# Tuning a minibinder against HapK

The target is the REDY-like protein HapK from Algoriphagus.

Target sequence: MKKVIITAKVEDSAKWEEGFRTHGELFKRQTCASPIHISIQEGNEVALIFEVENLDTYMKILETEGPAAMANDGVIRETVKIFVMDKEFHL

Starting binder: SIRVSDEDADAIARVFSRVAAREPKKVGVESADELVDLFARNLDDPTVRFNISWAFAEGAVEEGVEDIAPLSETFMRLLRAGELKRVLRERGLQ

In silico complex, binder last:
Amino acid sequence: MKKVIITAKVEDSAKWEEGFRTHGELFKRQTCASPIHISIQEGNEVALIFEVENLDTYMKILETEGPAAMANDGVIRETVKIFVMDKEFHL
Amino acid sequence: SIRVSDEDADAIARVFSRVAAREPKKVGVESADELVDLFARNLDDPTVRFNISWAFAEGAVEEGVEDIAPLSETFMRLLRAGELKRVLRERGLQ
């Protein structure tokens, strides 16, 4: 499985979370594993960390359905960063 | 060739008019035609595809489009096929 981190600024954190919590079926189709962990910070910043079973499926559906969901949730497009973890440090 | 219903073509034209009102300044082009050319040239980059789809989705929200994802998919197919300008010209005066 691939680990993914997404960070962004949003117009309104409460409205963002309300909309985000309605996307469970979308995330399942994107092969996201439960749970998706979220952090909501002062200044309307959000962060997500989750795992995906199939990164290609995740990205294809994100490309076609993600923008509508994010636009409706008030995500500020220019602020989005997506990190796919590809390196490890073993203690 | 891509088949597009009159309804979808009209909706795409309305949504893209909003994109063309603001996106050229953000990306440093001067016209809707130049914007379409810039988009079409960069479709191999998944980050660019994502940003184009998002700009379209923002316009679609503003236009009150109920089912944005299928419309955005049709928009992206027109763009990739080089048919978007033709569709926009046929409907941009409505």

All structures and binding effects described here are predicted by computer, not measured in a laboratory.

## R49Y

Arg49, in the binder's third helix, rests against the target's Glu63 and forms a salt bridge with it. What's the predicted verdict on R49Y?

Unfavorable: modelled binding is weaker than for the starting design, which is kept. The mutant has no reliable pose, so its contacts are uncertain. Tyrosine cannot form the salt bridge, which may explain the loss.

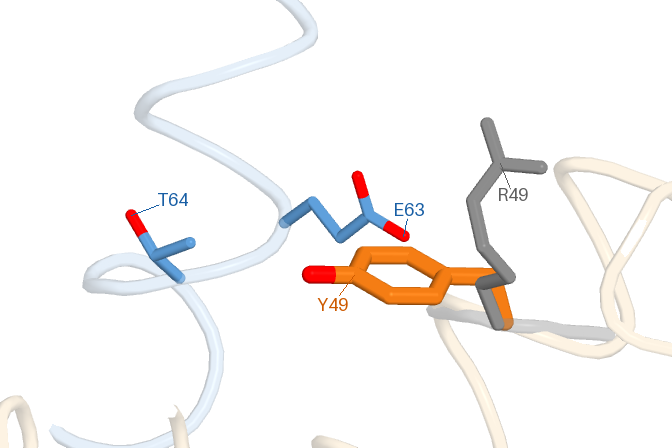
R49Y beside target Glu63 and Thr64, with the mutant laid onto the earlier pose, the old side chain gray, the new one orange and target residues blue. Here and below, any dashes link polar atoms that lie close in one sampled model; the text follows the consensus of the predictions, so the two can differ.

## D44G/S72A/E73S

The binder's Asp44 lies in a loop, and Ser72 and Glu73 in its fourth helix. None touches the target consistently. How do these substitutions alter the modelled interaction?

The predicted interaction is greatly enhanced, and this becomes the best design so far. Gly44 still has no steady contact, while Ala72 grazes target Glu63 and Thr64, and Ser73 grazes Thr64.

The pose shifts, however. Binder Pro46 now meets target Met59 and Ile82, and binder Thr47 meets Lys81. Binder Ser53, Trp54 and Val61 lose contact with target Pro67, Val80 and Ala71, respectively. The new seating probably brings the gain, but no single substitution can be credited.

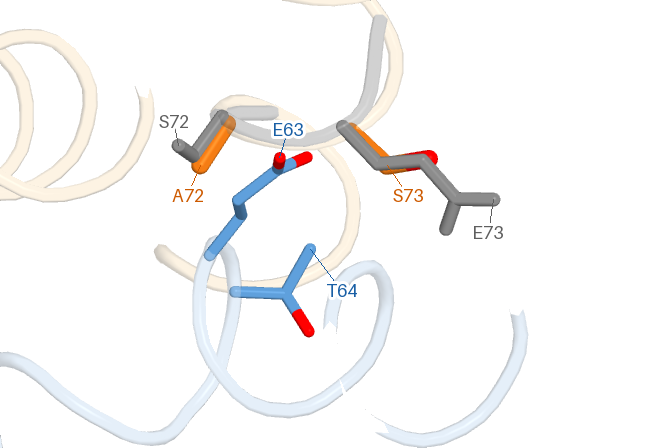
S72A and E73S near target Glu63 and Thr64, with the old binder laid onto the new pose.

## S53G

In this pose, Ser53 of the binder's third helix leans on target Glu63 and hydrogen-bonds to its backbone. Does S53G leave predicted affinity intact?

No, predicted affinity actually increases, and the substitution is carried forward. Gly53 only brushes target Glu63 and Pro67. Space here may be tight enough that removing the side chain is worth more than the hydrogen bond.

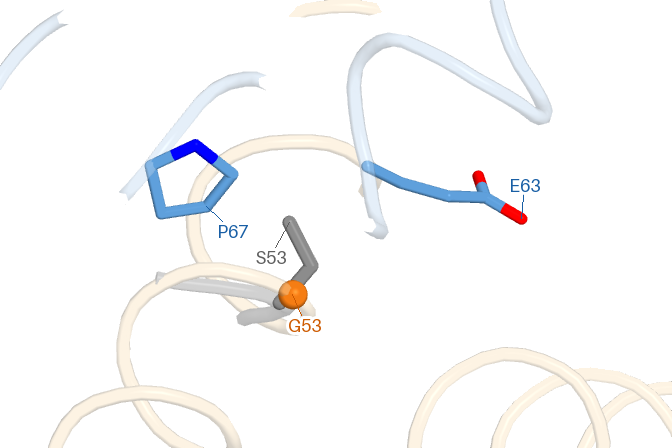
S53G beside target Glu63 and Pro67.

## S73E

Binder Ser73 just reaches target Thr64, and S73E restores the original glutamate. If your budget covers only mutants predicted to improve binding, does this one qualify?

It doesn't; computed binding is flat, so serine stays. Glutamate touches Thr64 just as lightly, which suggests that E73S contributed little by itself to the earlier gain.

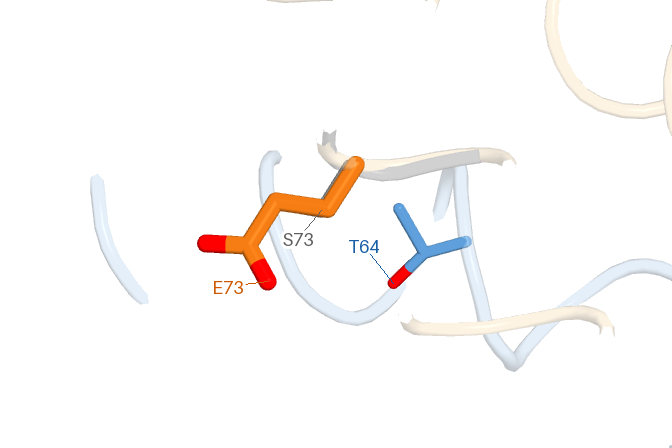
S73E near target Thr64.

## R80K

Arg80, in the binder's fourth helix, forms a salt bridge with target Glu63. What's the computed verdict on R80K?

Unfavorable: predicted binding weakens, and arginine stays. Lysine keeps the salt bridge, but binder Arg49 loses contact with target Met59, and binder Met76 with Glu63. Charge alone seems insufficient. Arginine's longer reach and broader tip may hold the neighboring residues in place.

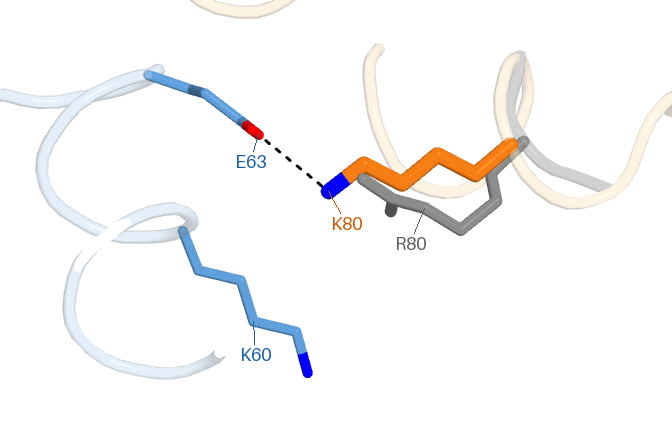
R80K with target Lys60 and Glu63.

## E58Q/S73T/R80K

Glu58, in the binder's third helix, pairs with target Arg77. Binder Ser73 grazes target Thr64, and binder Arg80 pairs with Glu63. How does this combination change the modelled interaction?

The predicted interaction is greatly diminished, and the mutant is set aside. Gln58 offers Arg77 a hydrogen bond in place of a salt bridge, while Thr73 and Lys80 keep their predecessors' contacts. Binder Asn51 loses its hydrogen bond to Arg77, and binder Ala69 leaves Thr64. R80K is already costly alone, and weaker pairing with Arg77 may add to that cost.

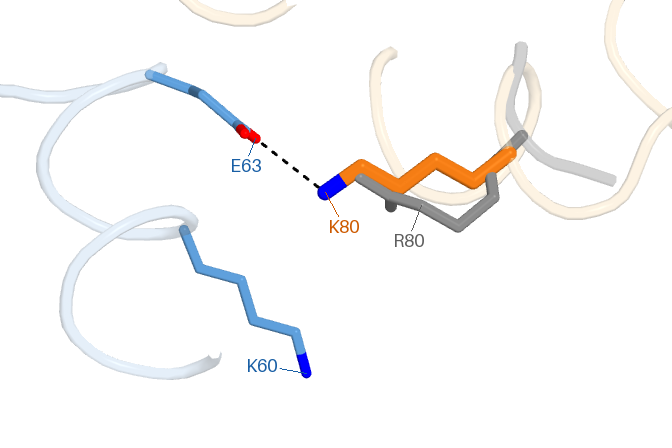
The R80K substitution of this mutant, with target Lys60 and Glu63.

## W54D

Trp54, in the binder's third helix, covers target Pro67, Met70, Ala71, Val75 and Arg77. Does predicted affinity survive W54D intact?

Yes, it is essentially intact, and without a gain tryptophan stays. Asp54 touches only Pro67 and Arg77, but forms a salt bridge with the latter, which may offset the lost hydrophobic contact.

Other charges rearrange too. Binder Glu23 loses its bridge to Arg77, and binder Lys26 moves away from that like charge. Binder Arg80 approaches target Lys60, and binder Arg49 no longer lies snugly against Glu63.

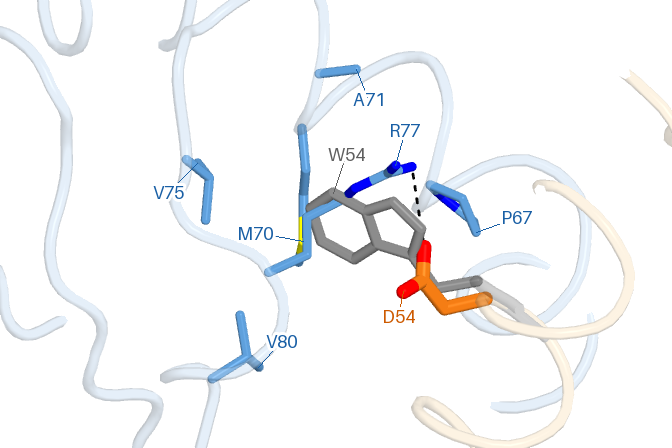
W54D among target Pro67, Met70, Ala71, Val75, Arg77 and Val80.

## A57Y

Ala57, also in the binder's third helix, touches target Pro67. Would A57Y earn a place on a budget reserved for predicted improvements?

It would; modelled binding goes up, and this is now the best design so far. Tyr57 lies against both Pro67 and Ala68 of the target. Its flat ring probably covers nonpolar surface that alanine is too short to reach.

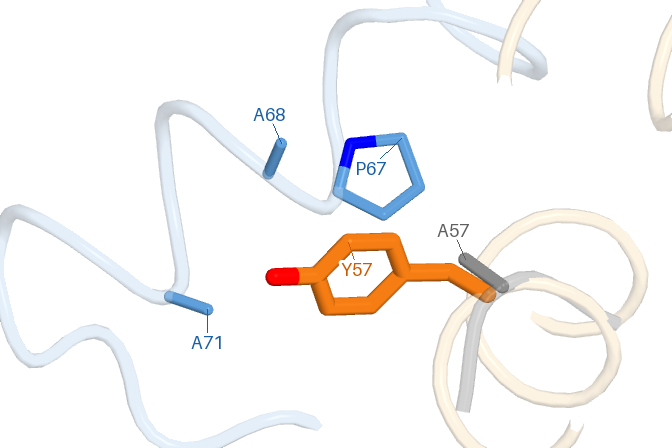
A57Y beside target Pro67, Ala68 and Ala71.

## G53Y

Binder Gly53 makes only glancing contact with target Glu63 and Pro67. What's the predicted verdict on G53Y?

Strongly unfavorable: computed binding is much weaker, so glycine stays. Tyr53 presses against target Glu63, Thr64 and Pro67, and binder Glu58 adds close contact with Arg77. However, binder Pro46, Arg49 and Ala69 separate from target Val84, Met59 and Thr64, respectively. The ring probably wedges the surfaces apart, which fits glycine's advantage over serine.

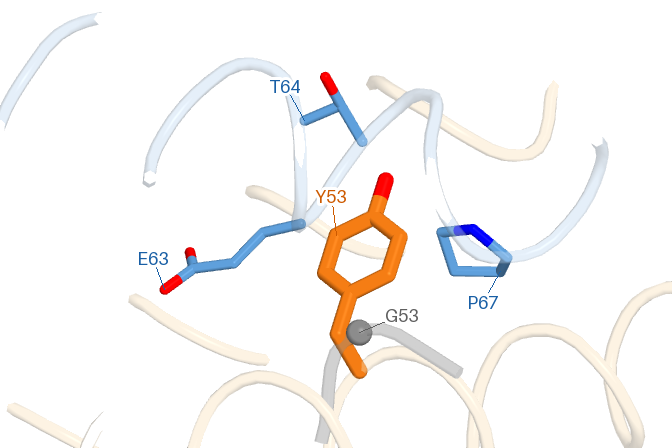
G53Y against target Glu63, Thr64 and Pro67.

## E23W/T47F/G53K

Glu23, in the binder's first helix, pairs with target Arg77. Thr47, in its third, rests on target Lys81 and hydrogen-bonds to the backbone of Ile82. Binder Gly53 skims target Glu63 and Pro67. What do these substitutions do to the modelled interaction?

The predicted interaction is sharply diminished, and none is kept. Trp23 hardly reaches Arg77, Phe47 touches target Met59 and Ile82 without the hydrogen bond, and Lys53 forms a salt bridge with Glu63. Binder Phe50, Trp54 and Ala55 gain contacts, but Pro46 loses target Ile82 and Val84. Crowding at position 53 and the lost polar bonds are plausible causes that this mutant cannot separate.

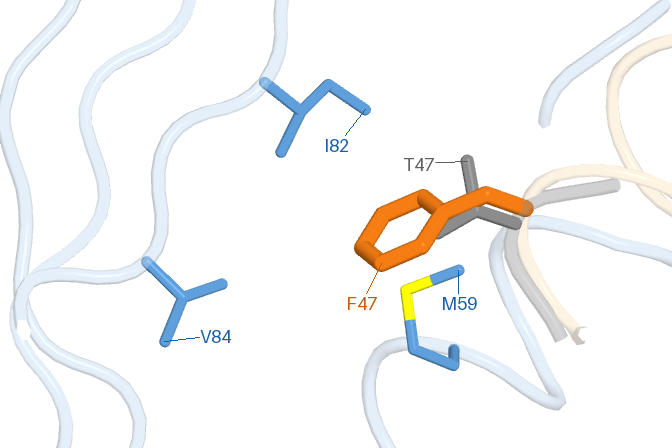
T47F near target Met59, Ile82 and Val84, with the old binder laid onto the new pose.

## E23Q/R49G/Y57F

Binder Glu23 pairs with target Arg77, and binder Arg49 pairs with Glu63 while also touching Met59. Binder Tyr57 covers target Pro67 and Ala68. Does this combination leave predicted affinity intact?

No, predicted affinity drops, and the mutant is discarded. Gln23 has no steady contact, Gly49 only grazes Glu63, and Phe57 keeps tyrosine's contacts. Binder Thr47 also loses target Lys81, and binder Asn51 its hydrogen bond to Arg77. The missing salt bridges are likely contributors, though neither is isolated here.

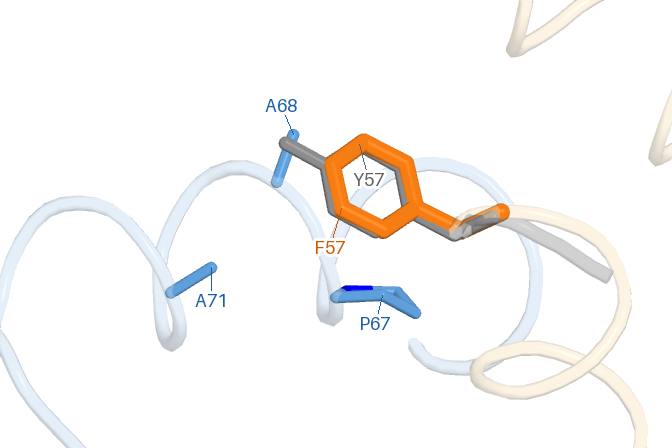
The Y57F substitution of this mutant, beside target Pro67, Ala68 and Ala71.

## T47I

Binder Thr47 meets a target strand, touching Lys81 and hydrogen-bonding to the backbone of Ile82. If you can pay only for predicted gains, does T47I qualify?

It doesn't; modelled binding goes down, and threonine stays. Ile47 touches Ile82 but has no hydroxyl to bond with its backbone. Binder Trp54 gains target Val80, while binder Pro46 loses Ile82 and Val84, and Arg49 loses Met59. The hydrogen bond probably anchors this end of the helix.

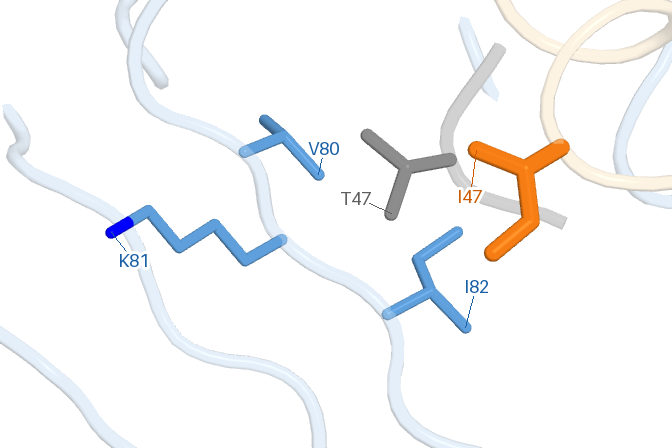
T47I beside target Val80, Lys81 and Ile82.

## Y57F

Binder Tyr57 lies over target Pro67 and Ala68. What's the computed verdict on Y57F alone?

Indifferent: there is no real change in predicted binding, and tyrosine stays. Phe57 touches the same residues, so the ring seems to matter more than the hydroxyl. This also points to positions 23 and 49 as the source of the loss in E23Q/R49G/Y57F.

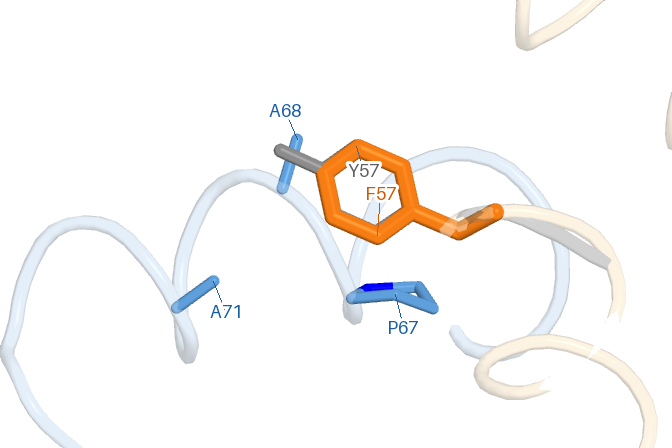
Y57F beside target Pro67, Ala68 and Ala71.

## P46M/T47M/Y57F

Pro46, early in the binder's third helix, nestles against target Met59, Ile82 and Val84. Binder Thr47 holds target Lys81 and the Ile82 backbone, and binder Tyr57 covers Pro67 and Ala68. How do these substitutions alter the modelled interaction?

The predicted interaction is diminished, so none is carried forward. Met46 touches target Leu55, Met59 and Val84. Met47 touches Lys81 and Ile82 without the hydrogen bond, and Phe57 additionally reaches target Ala71. Binder Arg49 loosens against target Glu63, and binder Phe50 leaves Gly66 and Pro67.

Since Y57F alone is neutral, the methionines are the likelier cause, perhaps through losing proline's compact fit or threonine's hydrogen bond.

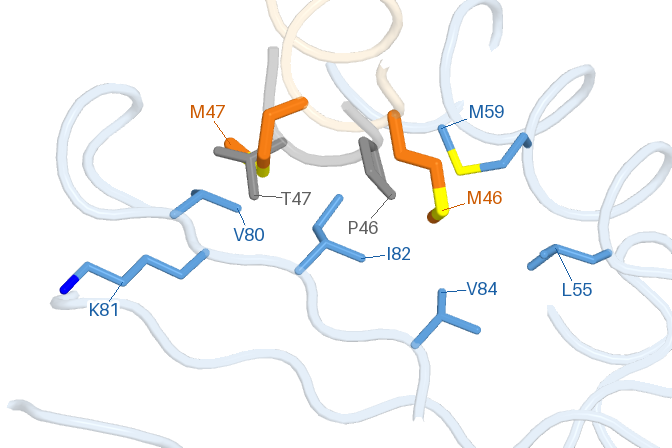
P46M and T47M among target Leu55, Met59, Val80, Lys81, Ile82 and Val84.

## F50I

Phe50, in the binder's third helix, sits in a nonpolar patch formed by target Leu62, Gly66, Pro67, Met70, Val80 and Ile82. Does F50I preserve predicted affinity?

Yes, it is about the same, and phenylalanine stays. Ile50 keeps Leu62, Pro67, Met70 and Ile82, although binder Pro46 slips from target Val84 and binder Arg49 loosens against Glu63. The patch apparently accepts a branched hydrophobic side chain as well as a ring.

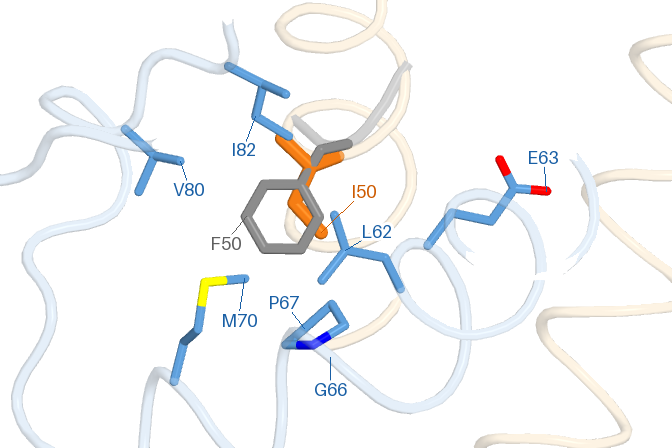
F50I among target Leu62, Glu63, Gly66, Pro67, Met70, Val80 and Ile82.

## N51F/E58D/M76F

From the binder's third helix, Asn51 hydrogen-bonds to target Arg77 and Glu58 forms a salt bridge with it. Met76, in the fourth helix, rests on target Glu63. Does this mutant qualify on a budget for predicted improvements only?

It doesn't; computed binding is flat, and the mutant is not adopted. Phe51 lies against Arg77, Asp58 keeps the salt bridge, and Phe76 still touches Glu63. Each partner stays engaged, which may explain the tolerance, although opposing effects could also cancel.

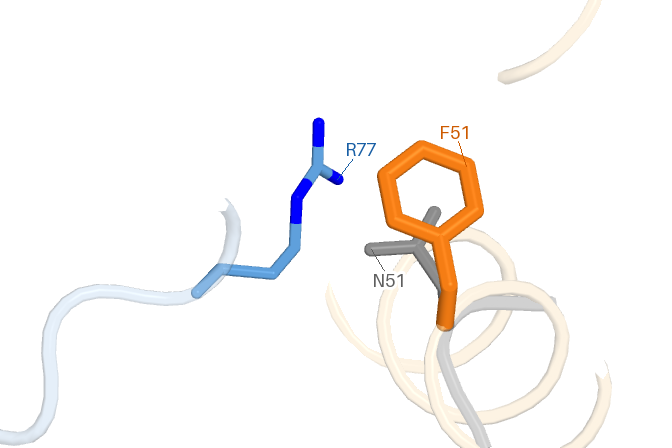
The N51F substitution of this mutant, beside target Arg77.

## The resulting design

The best design overall carries D44G/S53G/A57Y/S72A/E73S. It is predicted to bind far better than the starting design, with a confidently modelled interface.

Final binder: SIRVSDEDADAIARVFSRVAAREPKKVGVESADELVDLFARNLGDPTVRFNIGWAFYEGAVEEGVEDIAPLASTFMRLLRAGELKRVLRERGLQ

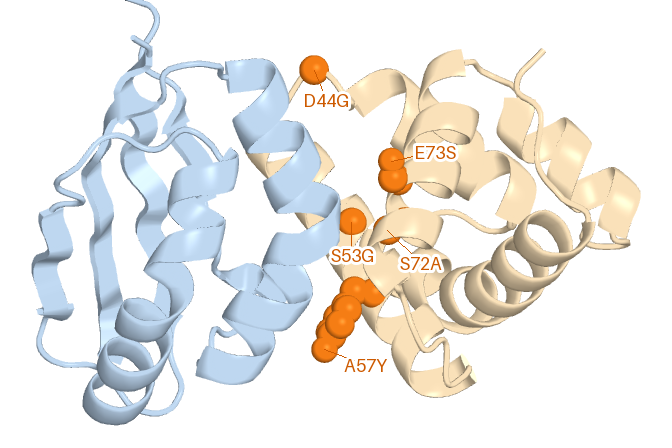
The whole final complex, with the target pale blue, the binder pale orange and the side chains that differ from the start as orange spheres.

## What HapK wants from a binder

The predictions favor a third helix that lays nonpolar side chains along the target. Binder Pro46 fits against target Met59, Ile82 and Val84, phenylalanine or isoleucine at 50 fills the patch around Leu62 and Met70, and an aromatic ring at 57 covers Pro67 and Ala68. Position 54 can use either tryptophan's broad surface or aspartate's salt bridge to target Arg77.

They also favor specific polar partners: threonine at binder position 47 for the target's Ile82 backbone, and arginines at 49 and 80 for Glu63. Acidic residues at 23 and 58 suit target Arg77, though their separate contributions are untested. Position 73 takes serine or glutamate equally well.

The modelled results argue against bulk at binder position 53, where glycine does best, against hydrophobic replacements for Thr47, and against giving up either arginine, even for lysine at 80. A substitution that adds contacts of its own can still lower predicted binding, apparently by displacing the rest of the interface.